The target was a rhodanese domain-containing protein from Paraglaciecola.

Target sequence: MAKTLLEIVEEIKQHIPHFDCDTAAVNRKKDNGLLIDVREPSEHETESVTGAINIPRGILEMKMLTLEPNRSRPIYLHCASAVRAALSAEQLHRVGYTHLYVVTGDLKNIIQAHST

Starting nanobody sequence: AVQLQASGGGFVQPGGSLRLSCAASGFTSDNYLMGWFRQAPGKEREFVSAIDSLHDVTYYADSVKGRFTISRDNSKNTVYLQMNSLRAEDTATYYCARNERGIPSFFRSPGIYDVWGQGTQVTVSS

Folding the sequences together gives this model.
């Protein structure tokens, strides 16, 4: 029987840390992590976090390997509802990134938490 | 030199309690993950619990959830594991471990921890 998307996301939560947006913002300032918006470019252009790097899921691994060769760099992943971010974290782990975190909360709260 | 010192093990009857301590010295990072693992004879080392330094977010293996509580005392650089309602299957050597690079993904894997303490024996028997 095929797993639902929610079941898959819950499995990912068992081993990839999820942080609410305020927690993620504090942690990222302390560890100098990257913030990656895995939504489509049109979504990022409409409304986005200042300083987030937009890399849609379809090109994520290829772009990340060029952008950040240090596999231990903390990487904070967000989207609109954490689903795409969770799936992205699982894929980035497969190419060797070791510090992957999912930012939870709705997009407006994420934007406010990371405002500078 | 960095080191972790685990203590607090002992012999206890089923249903009893123990508190393990892991004292850290020589570390310079304030963004770390501390974990407890256990190993019974003939078995692989398995994850028990972890706590991070930034938010005190706690993680538990399903087998100990509700019975064990992990906590930190910043003033003593010490992490505790309060073990209640102990069962025979909790018998193992318990190890504390620390990752100095924040909270690694897949933190249940022993391989991501940089520094390990010496084990402390917990024996649950009538």
């Amino acid at each position: 029987m095929a797993k639902t998307l929610l079941e898959i996301v819950e499995e990912i939560k068992q081993h990839i840390p999820h942080f609410d947006c305020d927690t993620a913002a504090v942690n990222r300032k302390k560890d100098n992590g990257l913030l990656i918006d895995v939504r489509e470019p049109s979504e990022h252009e409409t409304e986005s976090v200042t300083g987030a790097i937009n890399i849609p899921r379809g090109i994520l691994e290829m772009k990340m390997l060029t952008l950040e060769p240090n596999r231990s760099r903390p990487i904070y992943l967000h989207c609109a509802s954490a689903v795409r971010a969770a799936l992205s974290a699982e894929q980035l782990h497969r190419v060797g990134y070791t510090h992957l975190y999912v930012v939870t909360g709705d997009l407006k709260n994420i934007i406010q938490a990371h405002s500078t | 030199a960095v080191q972790l010192q685990a203590s607090g093990g002992g012999f206890v009857q089923p249903g009893g309690s123990l508190r393990l301590s892991c004292a850290a010295s020589g570390f310079t990072s304030d963004n770390y993950l501390m974990g407890w693992f256990r190993q019974a004879p003939g078995k692989e080392r398995e994850f028990v619990s972890a706590i991070d330094s930034l938010h005190d977010v706690t993680y538990y293996a399903d087998s100990v959830k509700g019975r064990f509580t992990i906590s930190r005392d910043n003033s003593k650089n010490t992490v505790y594991l309060q073990m209640n309602s102990l069962r025979a299957e909790d018998t193992a050597t318990y190890y504390c471990a620390r990752n100095e690079r924040g909270i690694p993904s897949f933190f249940r894997s022993p391989g991501i921890y940089d520094v390990w303490g010496q084990g402390t024996q917990v024996t649950v028997s009538s």

All complexes were modeled, and all binding outcomes were predicted from them rather than measured.

## Variant 1

F107→H, in the binder's CDR3, left predicted affinity about level. F107 had rested against target P17, whereas histidine lay against target H15 and hydrogen-bonded to the backbone of Q14. Together with shifts elsewhere, this may have been an even trade. The starting design remained the incumbent.

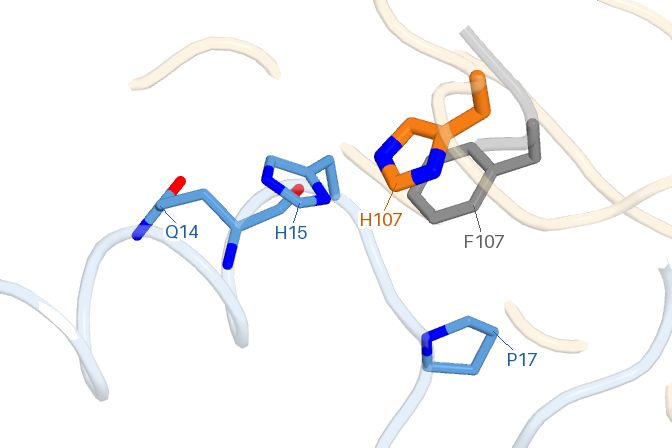
F107→H beside target Q14, H15 and P17, with the old side chain gray, the new one orange and target residues blue. Only one of the repeated predictions is pictured each time, with dashes for its possible hydrogen bonds; the discussion ignores those that don't recur across predictions.

## Variant 2

Predicted affinity fell with the CDR3 changes R101→H and I103→E. The original residues had bonded through their backbones to target H99 and Y101, respectively, and I103 had touched target P17, F19 and Y101. No reliable pose emerged. Glutamate may have suited those rings poorly, but neither change was tested alone.

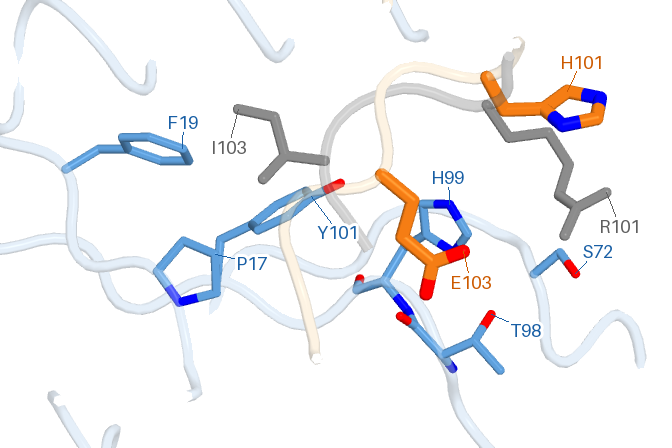
R101→H and I103→E, laid onto the earlier pose, near target P17, F19, H99 and Y101.

## Variant 3

P104→G in CDR3 lowered predicted affinity. Proline had only grazed target P17, T98 and H99, yet without it the binder's placement became uncertain. Its rigid ring may have held the loop in a shape that flexible glycine could not maintain.

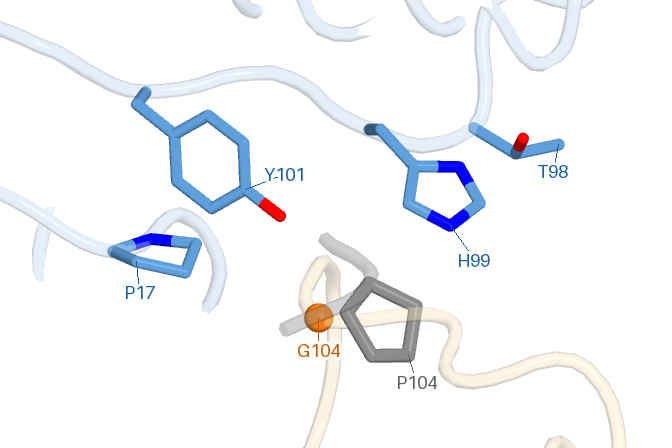
P104→G near target P17, T98, H99 and Y101.

## Variant 4

With F106→N in CDR3, predicted affinity dropped. F106 had nestled against target H15, I16 and H93, its backbone bonded to that of H15. The variant had no dependable pose, but a small polar amide probably could not replace the ring's broad packing surface.

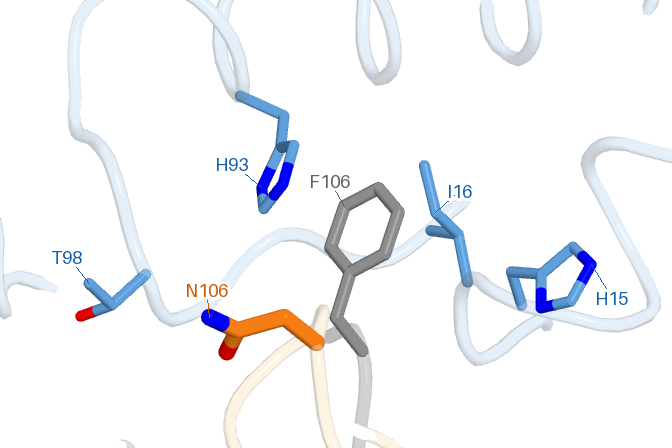
F106→N among target H15, I16, H93 and T98.

## Variant 5

Pairing N31→Y in CDR1 with R108→T in CDR3 reduced predicted affinity. Binder N31 had only brushed target D31, while R108 had hydrogen-bonded to the target's Q14 backbone. Threonine's short reach or tyrosine's bulk could have been responsible; the model was too uncertain to tell.

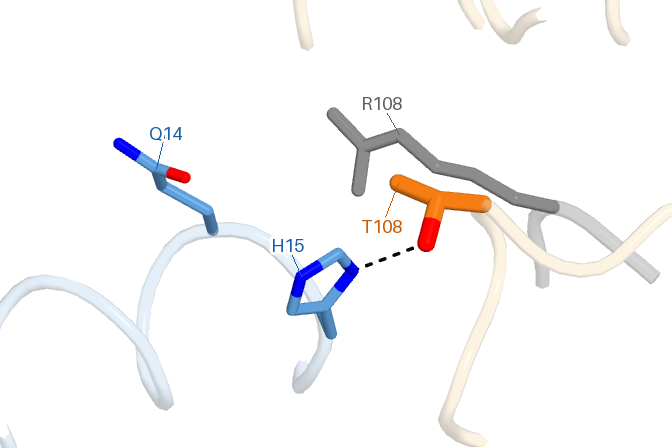
R108→T beside target Q14 and H15.

## Variant 6

The neighboring CDR3 changes F106→S and F107→T brought a fall in predicted affinity. They removed the rings that had covered target H15, I16, H93 and P17. No convincing pose formed, plausibly because small hydroxyl side chains left that surface bare.

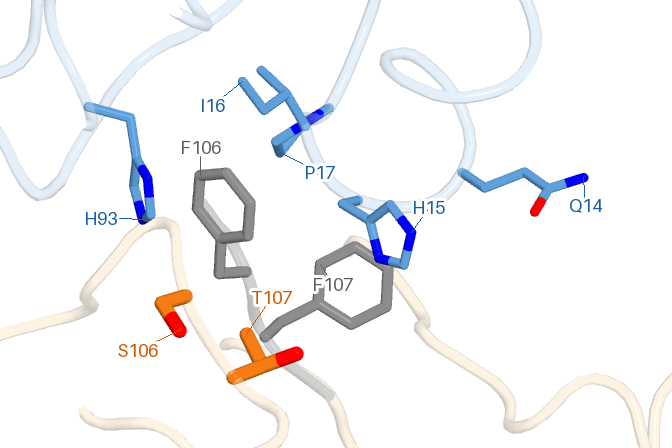
F106→S and F107→T with target Q14, H15, I16, P17 and H93.

## Variant 7

Predicted affinity declined when I103→Y accompanied F106→G in CDR3. A bulkier residue replaced the isoleucine beside target P17, F19 and Y101, and the ring facing target H15 and H93 disappeared. The new contacts were unresolved, though variant 4 suggested that losing the ring could have sufficed.

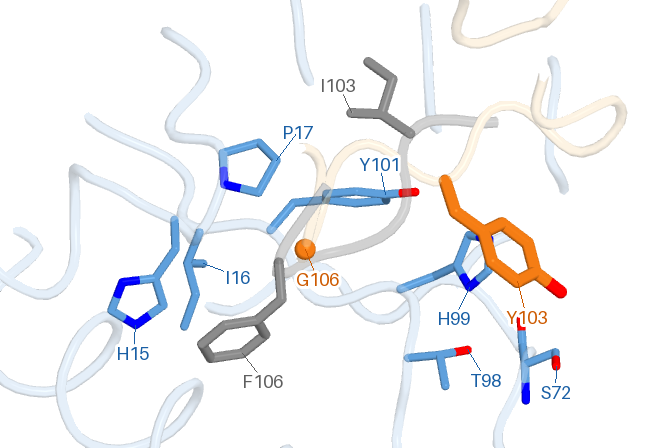
I103→Y and F106→G, laid onto the earlier pose, near target H15, I16, P17 and Y101.

## Variant 8

Predicted affinity rose with S105→V and F106→Y in CDR3. Valine gave up serine's hydrogen bond to the target's L100 backbone but kept the backbone pairing with T98, and it packed against target I16, H93, T98 and L100. Tyrosine preserved the backbone bond to target H15 and contact with H15 and H93. Elsewhere, binder V57 met target F19.

Filling a largely nonpolar hollow with valine was a plausible explanation, although the changes were not separated. Both passed into the new incumbent.

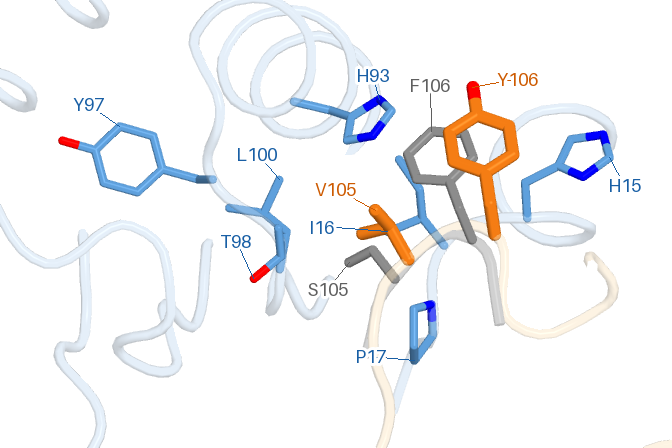
S105→V and F106→Y among target H15, I16, H93, T98 and L100.

## Variant 9

Y106→E with R108→N, both in CDR3, sent predicted affinity sharply down. The incumbent had set its Y106 ring against target H15 and H93 and reached the Q14 backbone with R108. The variant could not be placed reliably, consistent with earlier losses of the aromatic ring, though the shorter asparagine may have contributed.

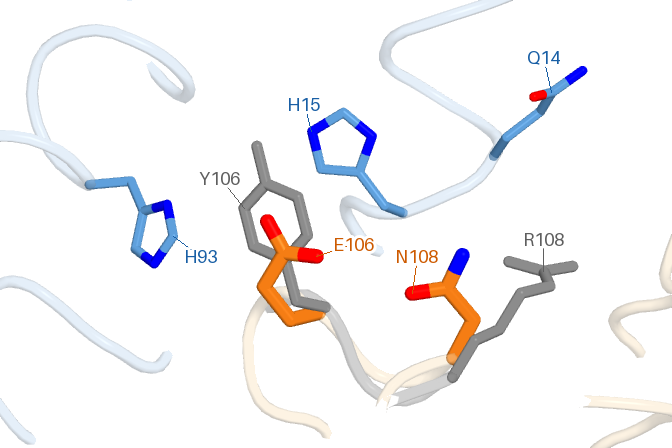
Y106→E and R108→N near target Q14, H15 and H93.

## Variant 10

V57→W in CDR2 and I103→R in CDR3 together raised predicted affinity. Tryptophan spanned target P17 and F19, where valine had reached only F19. Arginine abandoned isoleucine's contacts with target P17, F19 and Y101, instead bonding to H93 and leaning on T98.

The pose shifted: binder L54 moved from target K30 to D31, and binder H55 gained hydrogen bonds to target D31 and Y76. Either change could have driven the gain, and this variant became the incumbent.

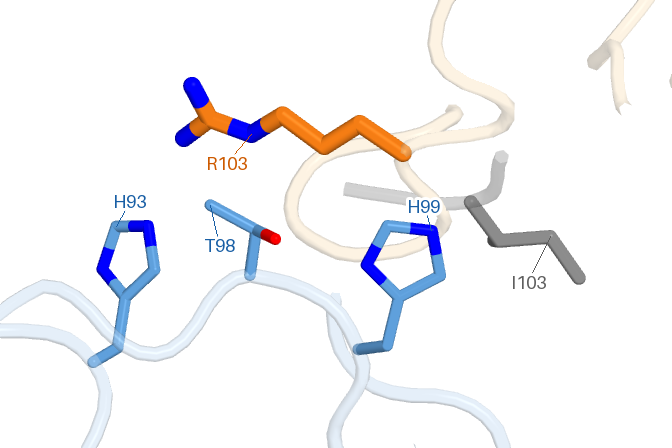
I103→R, with the old binder laid onto the new pose, near target H93, T98 and H99.

## Variant 11

After L54→Y in CDR2, predicted affinity fell steeply. Leucine had touched target D31; tyrosine kept that contact and added packing and hydrogen bonds with target K30. These local gains did not explain the result. Binder R101 lost its backbone bond to target H99, so the larger ring may have disturbed the fit elsewhere.

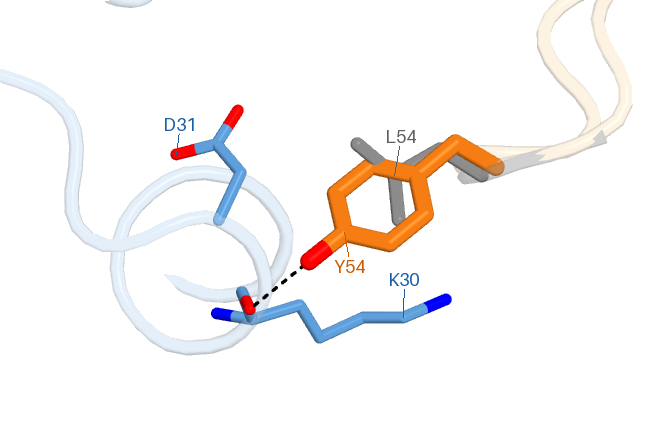
L54→Y beside target K30 and D31.

## Variant 12

Combining L54→Y in CDR2 with P104→Y in CDR3 caused a large fall in predicted affinity. In the incumbent, L54 had met target D31, and P104 had sat against target P17, H99 and Y101. No trustworthy pose remained. Since L54→Y was already costly alone, the effect of replacing proline was unclear.

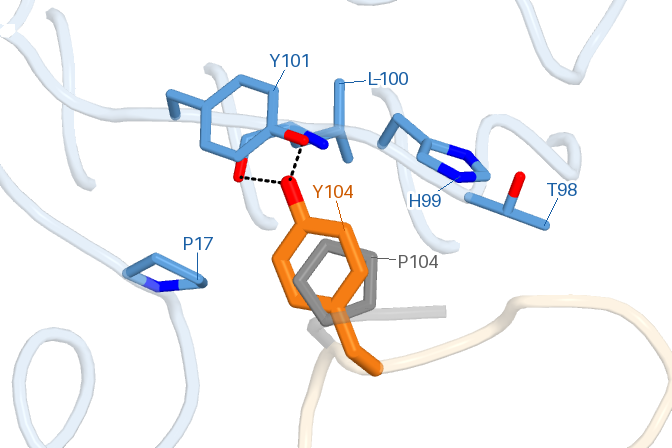
P104→Y near target P17, H99 and Y101.

## Variant 13

Predicted affinity dropped markedly with H55→N in CDR2 and V105→L in CDR3. H55 had touched target N27 and Y101 and bonded to D31 and Y76, while V105 had fitted against target H93 and L100. Asparagine may have broken the polar network, or leucine overfilled the hollow; the uncertain pose left both possibilities open.

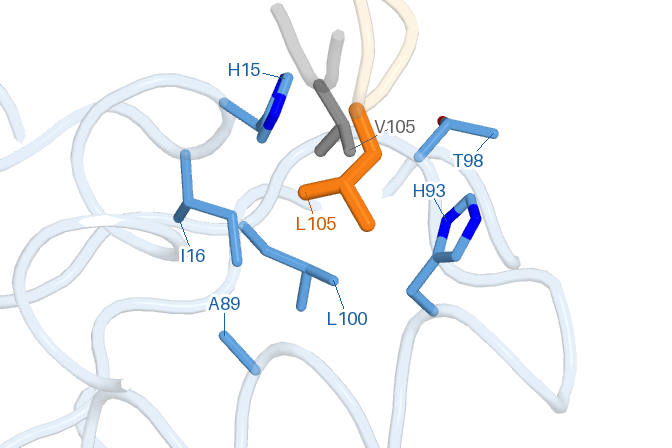
V105→L among target I16, H93, T98 and L100.

## Variant 14

The binder's CDR3 changes R101→Y and F107→L greatly lowered predicted affinity. R101 had bonded through its backbone to target H99, and F107 had lain along target Q14 through P17. Modeling found no reliable arrangement. Leucine perhaps covered that stretch less well than a flat ring, but its effect was not isolated.

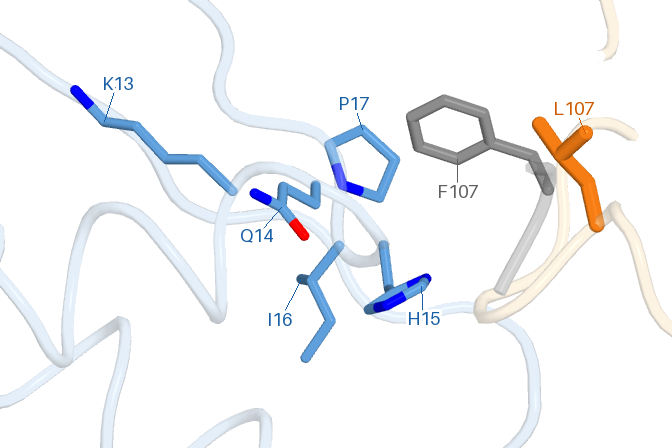
F107→L alongside target K13 through P17.

## Variant 15

With R103→I in CDR3, predicted affinity rose sharply. The restored isoleucine exchanged arginine's contacts at target H93 and T98 for packing against P17 and a backbone bond to target Y101. Binder L54 regained target K30, while binder H55 gained a backbone bond to target N27 and lost its bond to Y76. Isoleucine apparently let both loops sit more favorably.

This new incumbent differed from variant 8 only by V57→W, which indicated that tryptophan had helped in variant 10 despite the arginine.

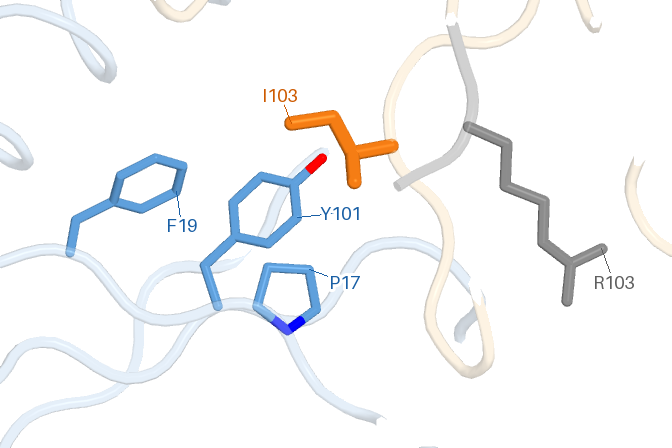
R103→I, with the old binder laid onto the new pose, near target P17, F19 and Y101.

## Variant 16

R108→S in CDR3 brought predicted affinity down. Serine still hydrogen-bonded to the backbone of target Q14 but lost arginine's packing against that residue. Binder L54 also left target K30 and D31, although H55 and W57 gained contacts. The long side chain seemed to offer more than its hydrogen bond.

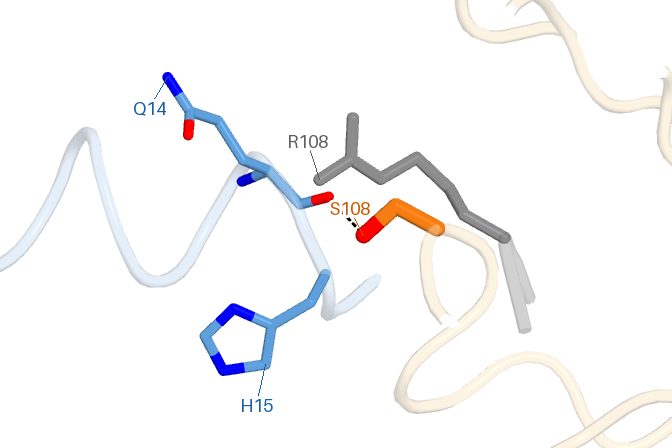
R108→S beside target Q14 and H15.

## Variant 17

A steep fall in predicted affinity followed L54→N in CDR2 and I103→V in CDR3. Asparagine still touched target K30 but lost leucine's backbone bond to it and the contact with D31. Valine retained isoleucine's contacts with target P17 and Y101. This pointed toward position 54, without excluding a cost from the smaller valine.

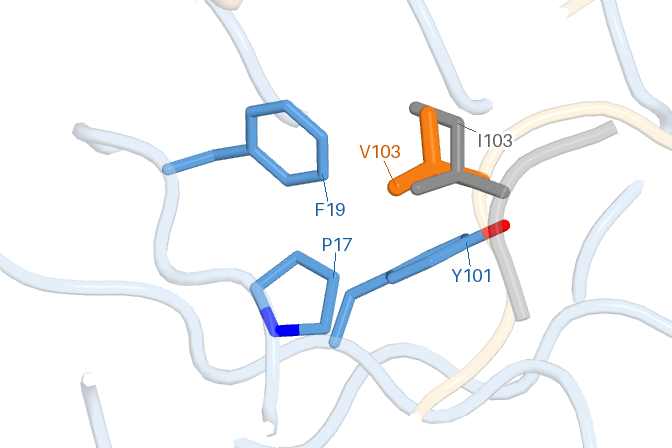
I103→V near target P17, F19 and Y101.

## Final design

Variant 15 was the best overall, carrying V57→W, S105→V and F106→Y. Its interface was modeled with confidence, and its predicted affinity stood far above that of the starting design.

Final sequence: AVQLQASGGGFVQPGGSLRLSCAASGFTSDNYLMGWFRQAPGKEREFVSAIDSLHDWTYYADSVKGRFTISRDNSKNTVYLQMNSLRAEDTATYYCARNERGIPVYFRSPGIYDVWGQGTQVTVSS

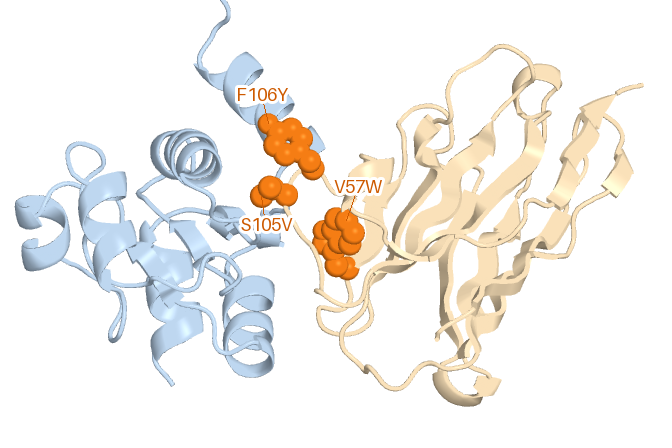
The whole final complex, with the target pale blue, the binder pale orange and side chains that differ from the start as orange spheres.

The predictions favored a CDR3 that hydrogen-bonded through its backbone to target H15, T98, H99 and Y101, with closely fitting side chains around those bonds. On the binder, that meant isoleucine at 103 against target P17, proline at 104, and compact, nonpolar valine at 105 among target I16, H93, T98 and L100. An aromatic ring was preferred at 106, facing target H15 and H93, and long arginine at 108, beside target Q14. Position 107 also appeared to suit a ring, with histidine matching phenylalanine in the starting design.

In CDR2, the models favored tryptophan at 57 against target F19, leucine at 54 beside target K30 and D31, and the retained histidine at 55 near target N27 and D31.

Single changes argued against tyrosine at binder position 54, arginine at 103, glycine at 104, asparagine at 106 and serine at 108. Leucine at 105 or 107 and asparagine at 54 or 55 were disfavored only in pairs, so those warnings were less certain. Every variant that removed the aromatic ring at 106 lowered predicted affinity.